# A minibinder interface on a Victivallis PocR sensory domain-containing protein

The starting design is a 64-residue helical minibinder that lies across a mostly helical face of its target, a PocR sensory domain-containing protein from Victivallis.

Target sequence: MQEIEAILDNLADLTGLMVIWKEANGSGCGFSARHTFHLCGFCNAVKSSPELLQRCSRNDSQLLAREAGQRRAPFLHRCHAGATELVIPLFENGRCRELLLAGVFRSAESNCPYPEQEAAFTALPCRNADTLRTVERLLASLVPLLRERRDRARLAEAGRTVRDARIAAVLAALRGNPGEKFTAAAFARRSNLSESRFIHLFKQETGLSFSDCLRRERLREARRLLTETDLPLSQIALACGFHDQSHLGNAFRQETGLTPRAFRRRFGREKNF

Starting design: MKKEEIKKIIKIYKEEGFKKAVKKLLEYIFEDPEDQSAYKALFYVYEATNKDEEEREKLFQELL

In silico complex, binder last:
Amino acid sequence: MQEIEAILDNLADLTGLMVIWKEANGSGCGFSARHTFHLCGFCNAVKSSPELLQRCSRNDSQLLAREAGQRRAPFLHRCHAGATELVIPLFENGRCRELLLAGVFRSAESNCPYPEQEAAFTALPCRNADTLRTVERLLASLVPLLRERRDRARLAEAGRTVRDARIAAVLAALRGNPGEKFTAAAFARRSNLSESRFIHLFKQETGLSFSDCLRRERLREARRLLTETDLPLSQIALACGFHDQSHLGNAFRQETGLTPRAFRRRFGREKNF
Amino acid sequence: MKKEEIKKIIKIYKEEGFKKAVKKLLEYIFEDPEDQSAYKALFYVYEATNKDEEEREKLFQELL
């Protein structure tokens, strides 16, 4: 985490923009506030209005995620208040899981539609197309490094640093597409290990059994789908690699203390904000 | 990055092209992700692709 934040700080200092890394649904990734929230004068001023704050929340949790899910390349996003942000969608196995953001800024032609916020809008950094192309190239060229360090940080949350490259590749596969059919036997074969040796090595390297790690990644994906979609519970169960809805329900309650339906009700998408 | 390493990057840009210079810089950054000077060099290399020869040389001198 410290090394990743140092990289993000270097990028922010160099570009003169805020650099934010968050989950596609708008949730934070455990970084410091300066890399999680738009802590600029303009965004703070806009958010001081309850009505405009509500629009910002909708933008961050719904509109930006929708557009990012449709694109597979960096893009510029203009919010309801007229500010622009460079968005780099981060994909794992065909899914946009996280966003890297650089902003907020204005162009010479852009306007804020809210008269009370015009002075703060004018104070935003002004960026032209050539500068934005450079910023985009810079950030995009560093995505492989950022992804590698992020994967290492996630693995460290299990209380261990994985040193074996074969085990690191297995963890990357589990995180990238937890709904796939994975078996310890298949990974052991790919690694030229007996199944017994693979199970032992995996636990030695990660501190978790293979089955426990897979179950945790599947439940993390289930929480995401429960909060971000209206998919029926039976479809979520199958998409996350559970046998059926009952299997998901049992595992989910054991992990969270809530049923999937209760979790969705408490944390799911707001239909009226 | 040391000044000599920066001079090497500039030489690579001039003799082998911007893509080779970027590749070398990414190798430096991958090995030492906290070195601020390597990020500055990468930014200047990308900026150089938007400039004519005179402006590009000014950028390289500023980097040094």

Binder helix 3 sets Y39, L42, F43 and Y46 against a hydrophobic patch formed by target I7, L14, L138 and L142. At its far end, E47, T49 and N50 hydrogen-bond to a polar edge made of target R133, T134 and R137. Binder helix 2 rests on target S141, L142 and L145, and the loop after it reaches target E3, A6 and I7.

Nothing here is measured: the structures are computed, and each binding change reflects how a prediction model rates the interface. Each mutant is built on and compared with the working design, the best one up to that point.

## Helix 3 and neighbouring helix 2

Q36K replaces a glutamine at the start of binder helix 3 that rests against target N10. The prediction flags affinity as up, and Q36K enters the working design. The lysine keeps that contact and adds a salt bridge to target D13, which probably accounts for the gain.

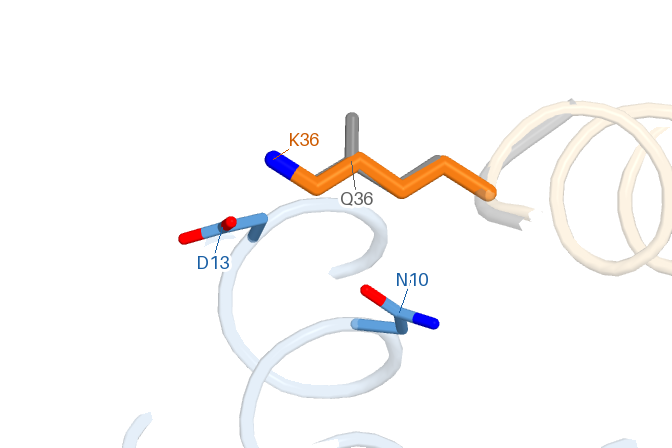
Q36K beside target N10 and D13, with the old side chain gray, the new one orange and target residues blue. Dashes in these pictures mark polar contacts in a single prediction; the discussion ignores those that don't recur across predictions.

Y46R changes a binder tyrosine that lies on target R137 and L138 and hydrogen-bonds to target S141. With this substitution, the binder ends up binding far worse in the model. No reliable placement emerges. Losing the aromatic ring and bringing positive charge near target R137 are both plausible causes.

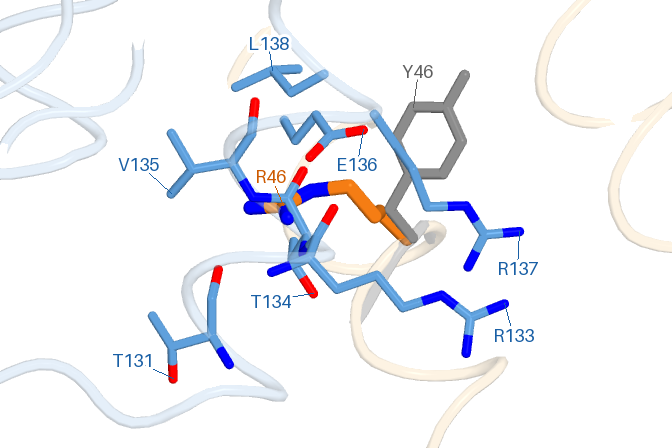
Y46R overlaid on the earlier pose, near target T134, R137 and L138.

K23H alters a lysine in binder helix 2 that leans on target R265. Once it is in the sequence, affinity is expected to be lower. The histidine finds no lasting partner, and the binder shifts, losing the hydrogen bond from its F30 backbone to target R149. The shorter side chain may lack the necessary reach.

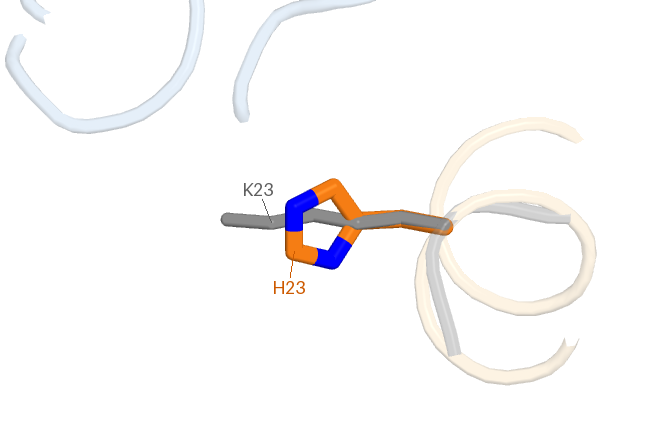
K23H, with the old binder overlaid on the new pose and no target residue near enough to draw.

## The polar edge and the adjoining hydrophobic patch

E47S shortens a binder glutamate that both touches and hydrogen-bonds to target T134. Computed against the working design, the outcome is negative for binding. Serine only grazes that threonine, and the binder moves, separating its I29 from target L142. Serine is probably too short to keep the hydrogen bond.

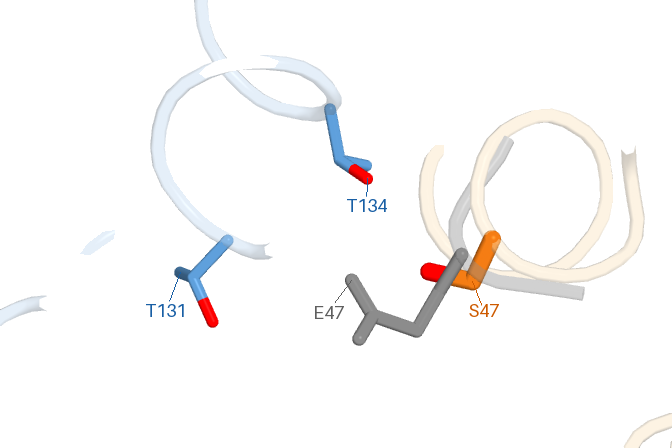
E47S with target T131 and T134.

T49D replaces a binder threonine that hydrogen-bonds to target R137. Predicted affinity is flagged as down. The aspartate forms a salt bridge with the same arginine, so the contacts do not readily explain the loss. Aspartate's low helix propensity is one possible cost.

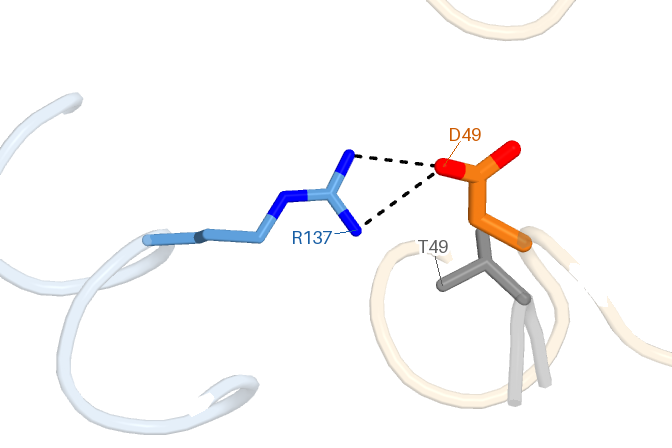
T49D with target R137.

N50T changes a binder asparagine that hydrogen-bonds to target T134 and the backbone of target D130. As for this mutant, it is predicted to bind worse. Threonine makes neither bond and merely brushes target R137 as the binder repositions. Its hydroxyl likely cannot reach as far as the amide does.

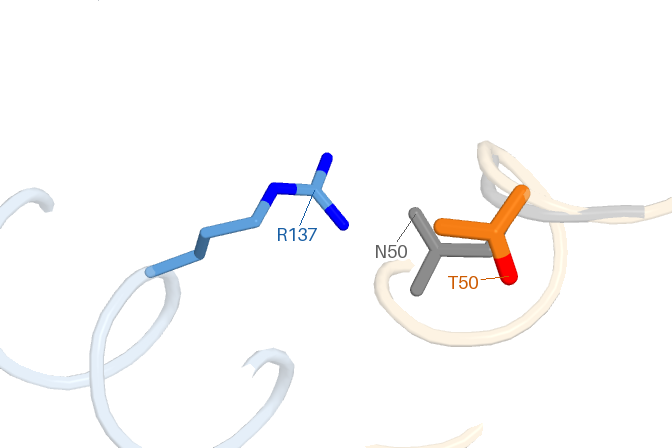
N50T near target R137, with the old binder overlaid on the new pose.

T49Y puts an aromatic ring in place of the binder threonine bonded to target R137. Once it is present, modelled affinity is far lower. The tyrosine lies against the arginine without the hydrogen bond. Together with T49D, this suggests a preference for a small, neutral side chain, although the contacts leave the size of the drop unexplained.

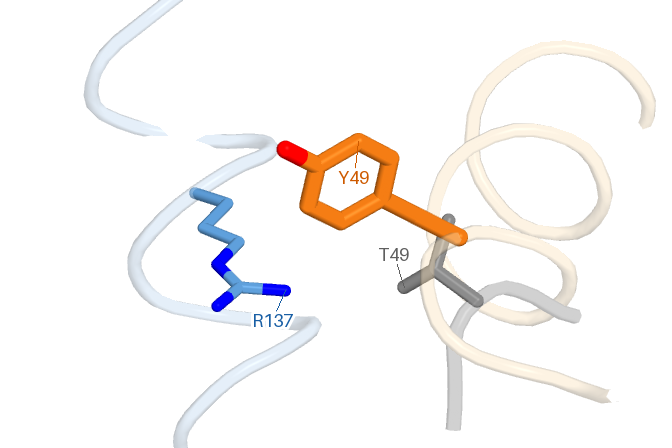
T49Y with target R137.

Y39G removes a binder side chain that nestles among target I7, N10, L11 and L142. The computed effect on binding is strongly negative. The model cannot place this mutant with any certainty. Glycine presumably leaves a gap over the hydrophobic patch, and its flexibility may also loosen helix 3.

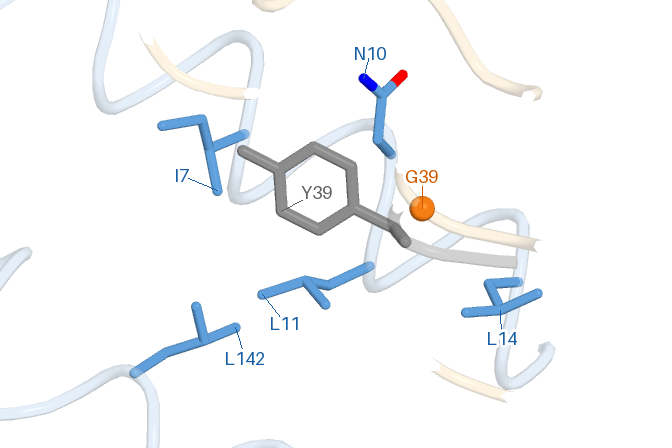
Y39G with target I7, N10, L11, L14 and L142.

N50S swaps the binder amide that links target D130 and T134 for a small hydroxyl. The affinity prediction reads down. Serine holds no consistent contact, and the binder shifts, with its F30 leaving target L145 and R149. As with threonine, insufficient reach is the likely reason.

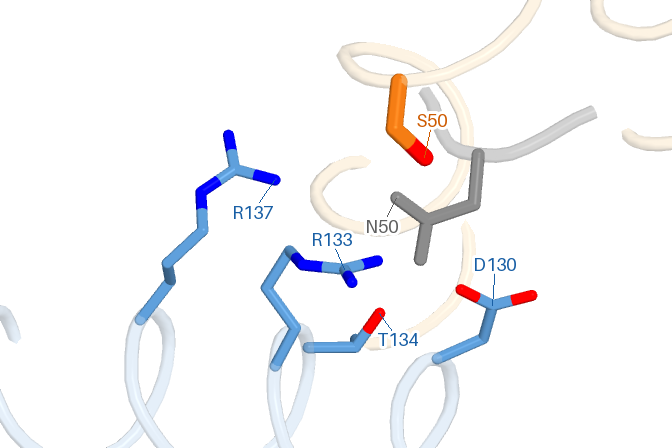
N50S with target D130, R133, T134 and R137.

## Helix 2 and the surface around target T134 and R137

E27D trims a glutamate in binder helix 2 that sits near the like-charged target E270. With E27D, the binder ends up with weaker predicted binding. The aspartate has no regular partner, and the pose changes, costing binder F30 its bond to target R149. Easing a repulsion might be expected to help, and the local contacts do not show why the binder moves.

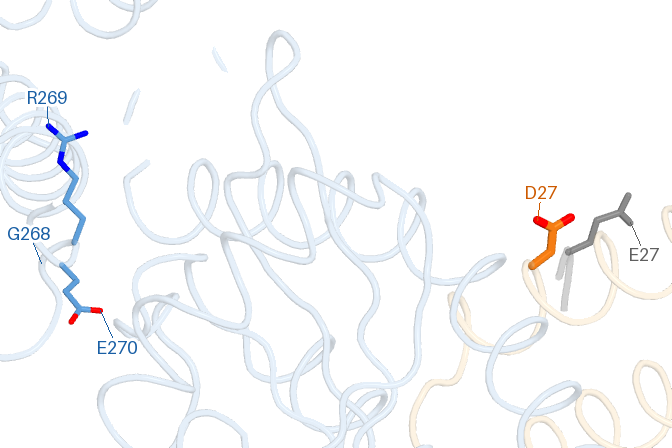
E27D with target G268, R269 and E270.

E47L makes the binder residue that hydrogen-bonds to target T134 hydrophobic. Once leucine is there, expected affinity is lower. It still touches the threonine but cannot bond to it, and binder T49 loses its bond to target R137. Taken with E47S, this suggests that the position needs both length and a polar tip.

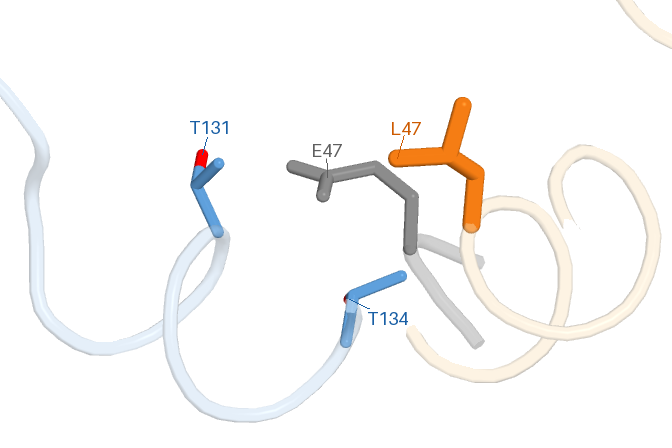
E47L with target T131 and T134.

F18E replaces a phenylalanine in binder helix 2 that makes only glancing contact with target R137. Computed against the working design, the outcome is positive for binding, and F18E is carried forward alongside Q36K. The glutamate forms a salt bridge with target R137, which no longer bonds to binder T49, and binder K24 pairs with target E270. A complementary charge probably suits the arginine better than a loosely placed ring.

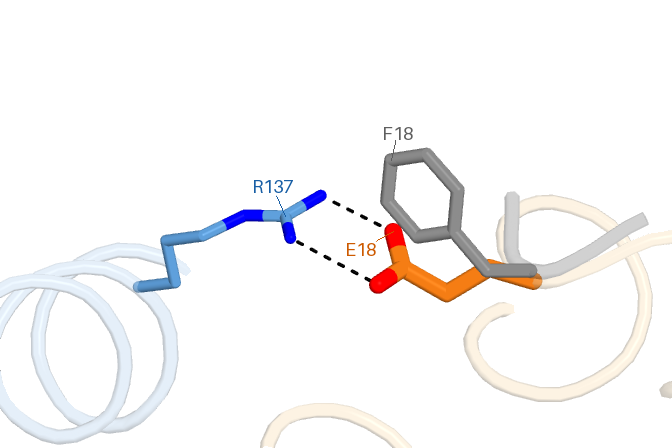
F18E with target R137.

Y46R is now made with binder E18 present, where the tyrosine covers target R137 and L138. The model flags affinity as sharply down. This time the mutant has a defined pose: the arginine hydrogen-bonds to target S141 but lies against the positive target R137, and binder K24 loses its salt bridge. Charge repulsion and loss of the ring could explain both Y46R results.

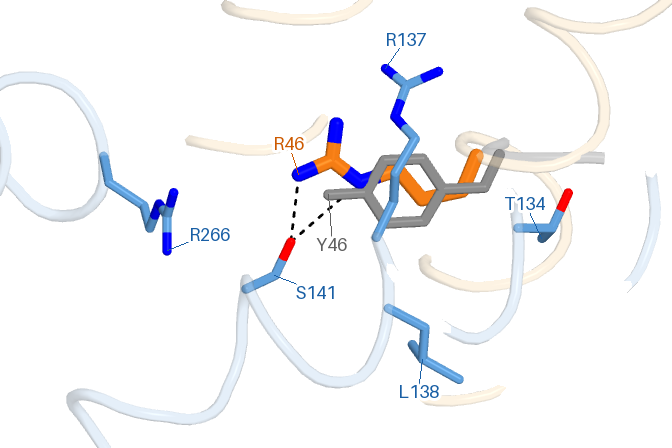
Y46R with target T134, R137, L138, S141 and R266.

F43S exchanges a binder ring seated on target L14 and T134 for a small polar group. As for F43S, the binder is predicted to bind far worse. Serine retains only the contact with target L14, while binder E47 stops packing against target T134 and binder N50 loses its bond to target D130. The ring seems both to cover hydrophobic surface and to position the helix end.

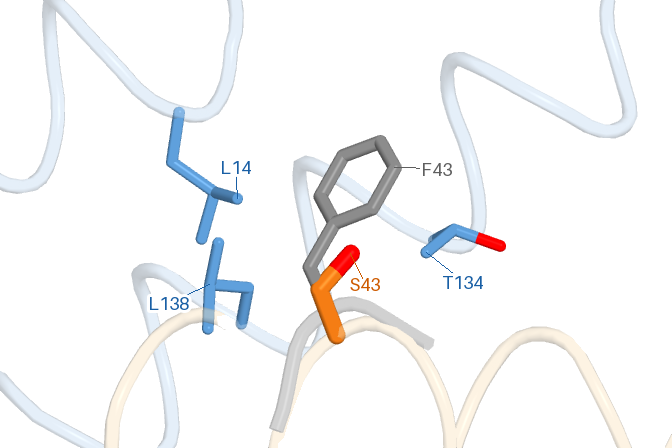
F43S with target L14, T134 and L138.

## The connecting loop and the rim of the site

E34L changes a glutamate in the binder's loop that touches target E3 and A6. Once it is in the sequence, predicted affinity is higher, and E34L joins the working design. Leucine stays against target E3. Farther away, binder F43 gains contact with target L138, and binder Y46 regains its bond to target S141. Removing a negative charge beside target E3 may let the whole binder seat better.

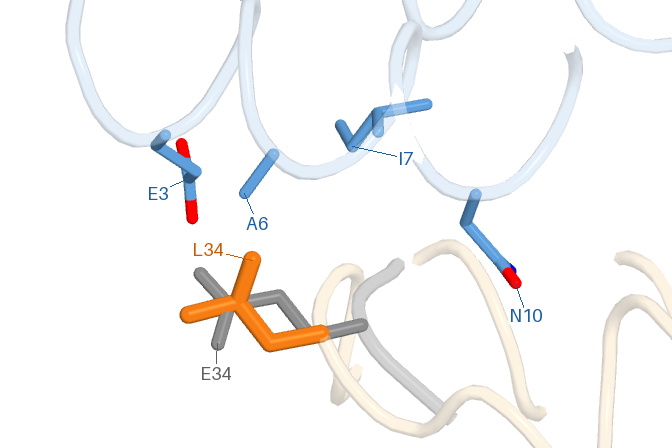
E34L with target E3, A6, I7 and N10.

K40W replaces a binder lysine that lies along target L14. The computed comparison comes out negative for binding. Tryptophan meets the same leucine, and small contacts are traded elsewhere: binder Y39 gains target L11, for example, while binder F43 loses target L138. The bulky ring may disturb nearby packing without finding a new partner of its own.

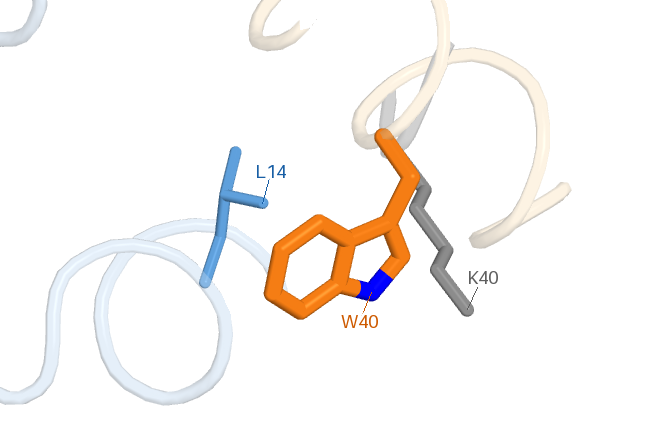
K40W with target L14.

N50D puts a charge on the binder residue that hydrogen-bonds to target T134 and the target D130 backbone. Predicted affinity registers as about flat, so the working design keeps asparagine. Aspartate forms salt bridges with target R133 and R137 but sits near the negative target D130, while binder E18 loses its salt bridge and binder E47 its hydrogen bond. Gains and losses appear to cancel.

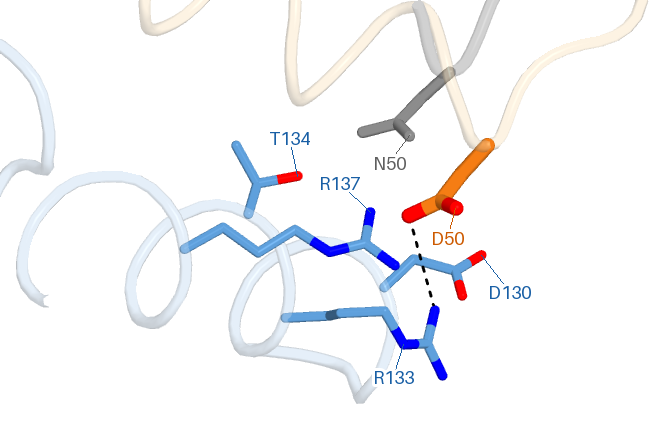
N50D with target D130, R133, T134 and R137.

## The whole interface

The best design carries Q36K, F18E and E34L. It is predicted to bind far better than the starting design, and its interface is modelled with confidence.

Final design: MKKEEIKKIIKIYKEEGEKKAVKKLLEYIFEDPLDKSAYKALFYVYEATNKDEEEREKLFQELL

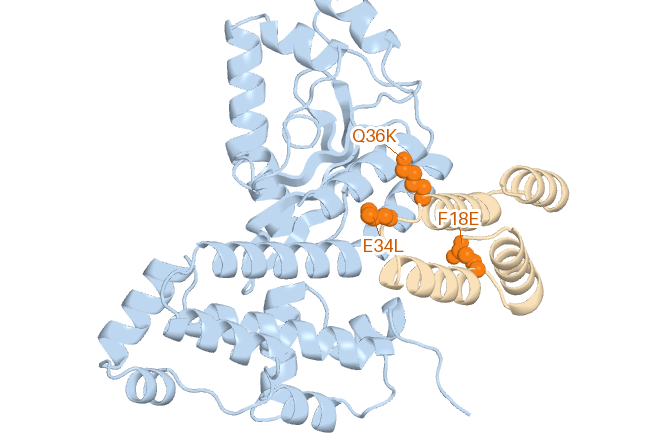
The final complex, with the target pale blue, the binder pale orange and side chains that differ from the start as orange spheres.

The predictions favor large aromatic side chains at binder positions 39, 43 and 46, over the target's hydrophobic patch. Every replacement tried there is very costly, though other large hydrophobic residues are untested. Binder L26, I29, F30, P33 and L42 extend that packing and are not varied here.

Around this core, the predictions favor an acid at binder position 18 facing target R137, leucine over glutamate at 34 beside target E3, and lysine at 36 by target N10, although its salt bridge to target D13 is not evident in the final model. At the polar edge, they favor a long polar residue at binder position 47, the small, neutral threonine at 49, and asparagine or the similarly shaped aspartate at 50.

They disfavor arginine at binder position 46, shorter side chains at 23, 27, 47 or 50, leucine at 47, and bulky rings at 40 or 49. A new salt bridge alone does not ensure better predicted binding, as T49D and N50D show.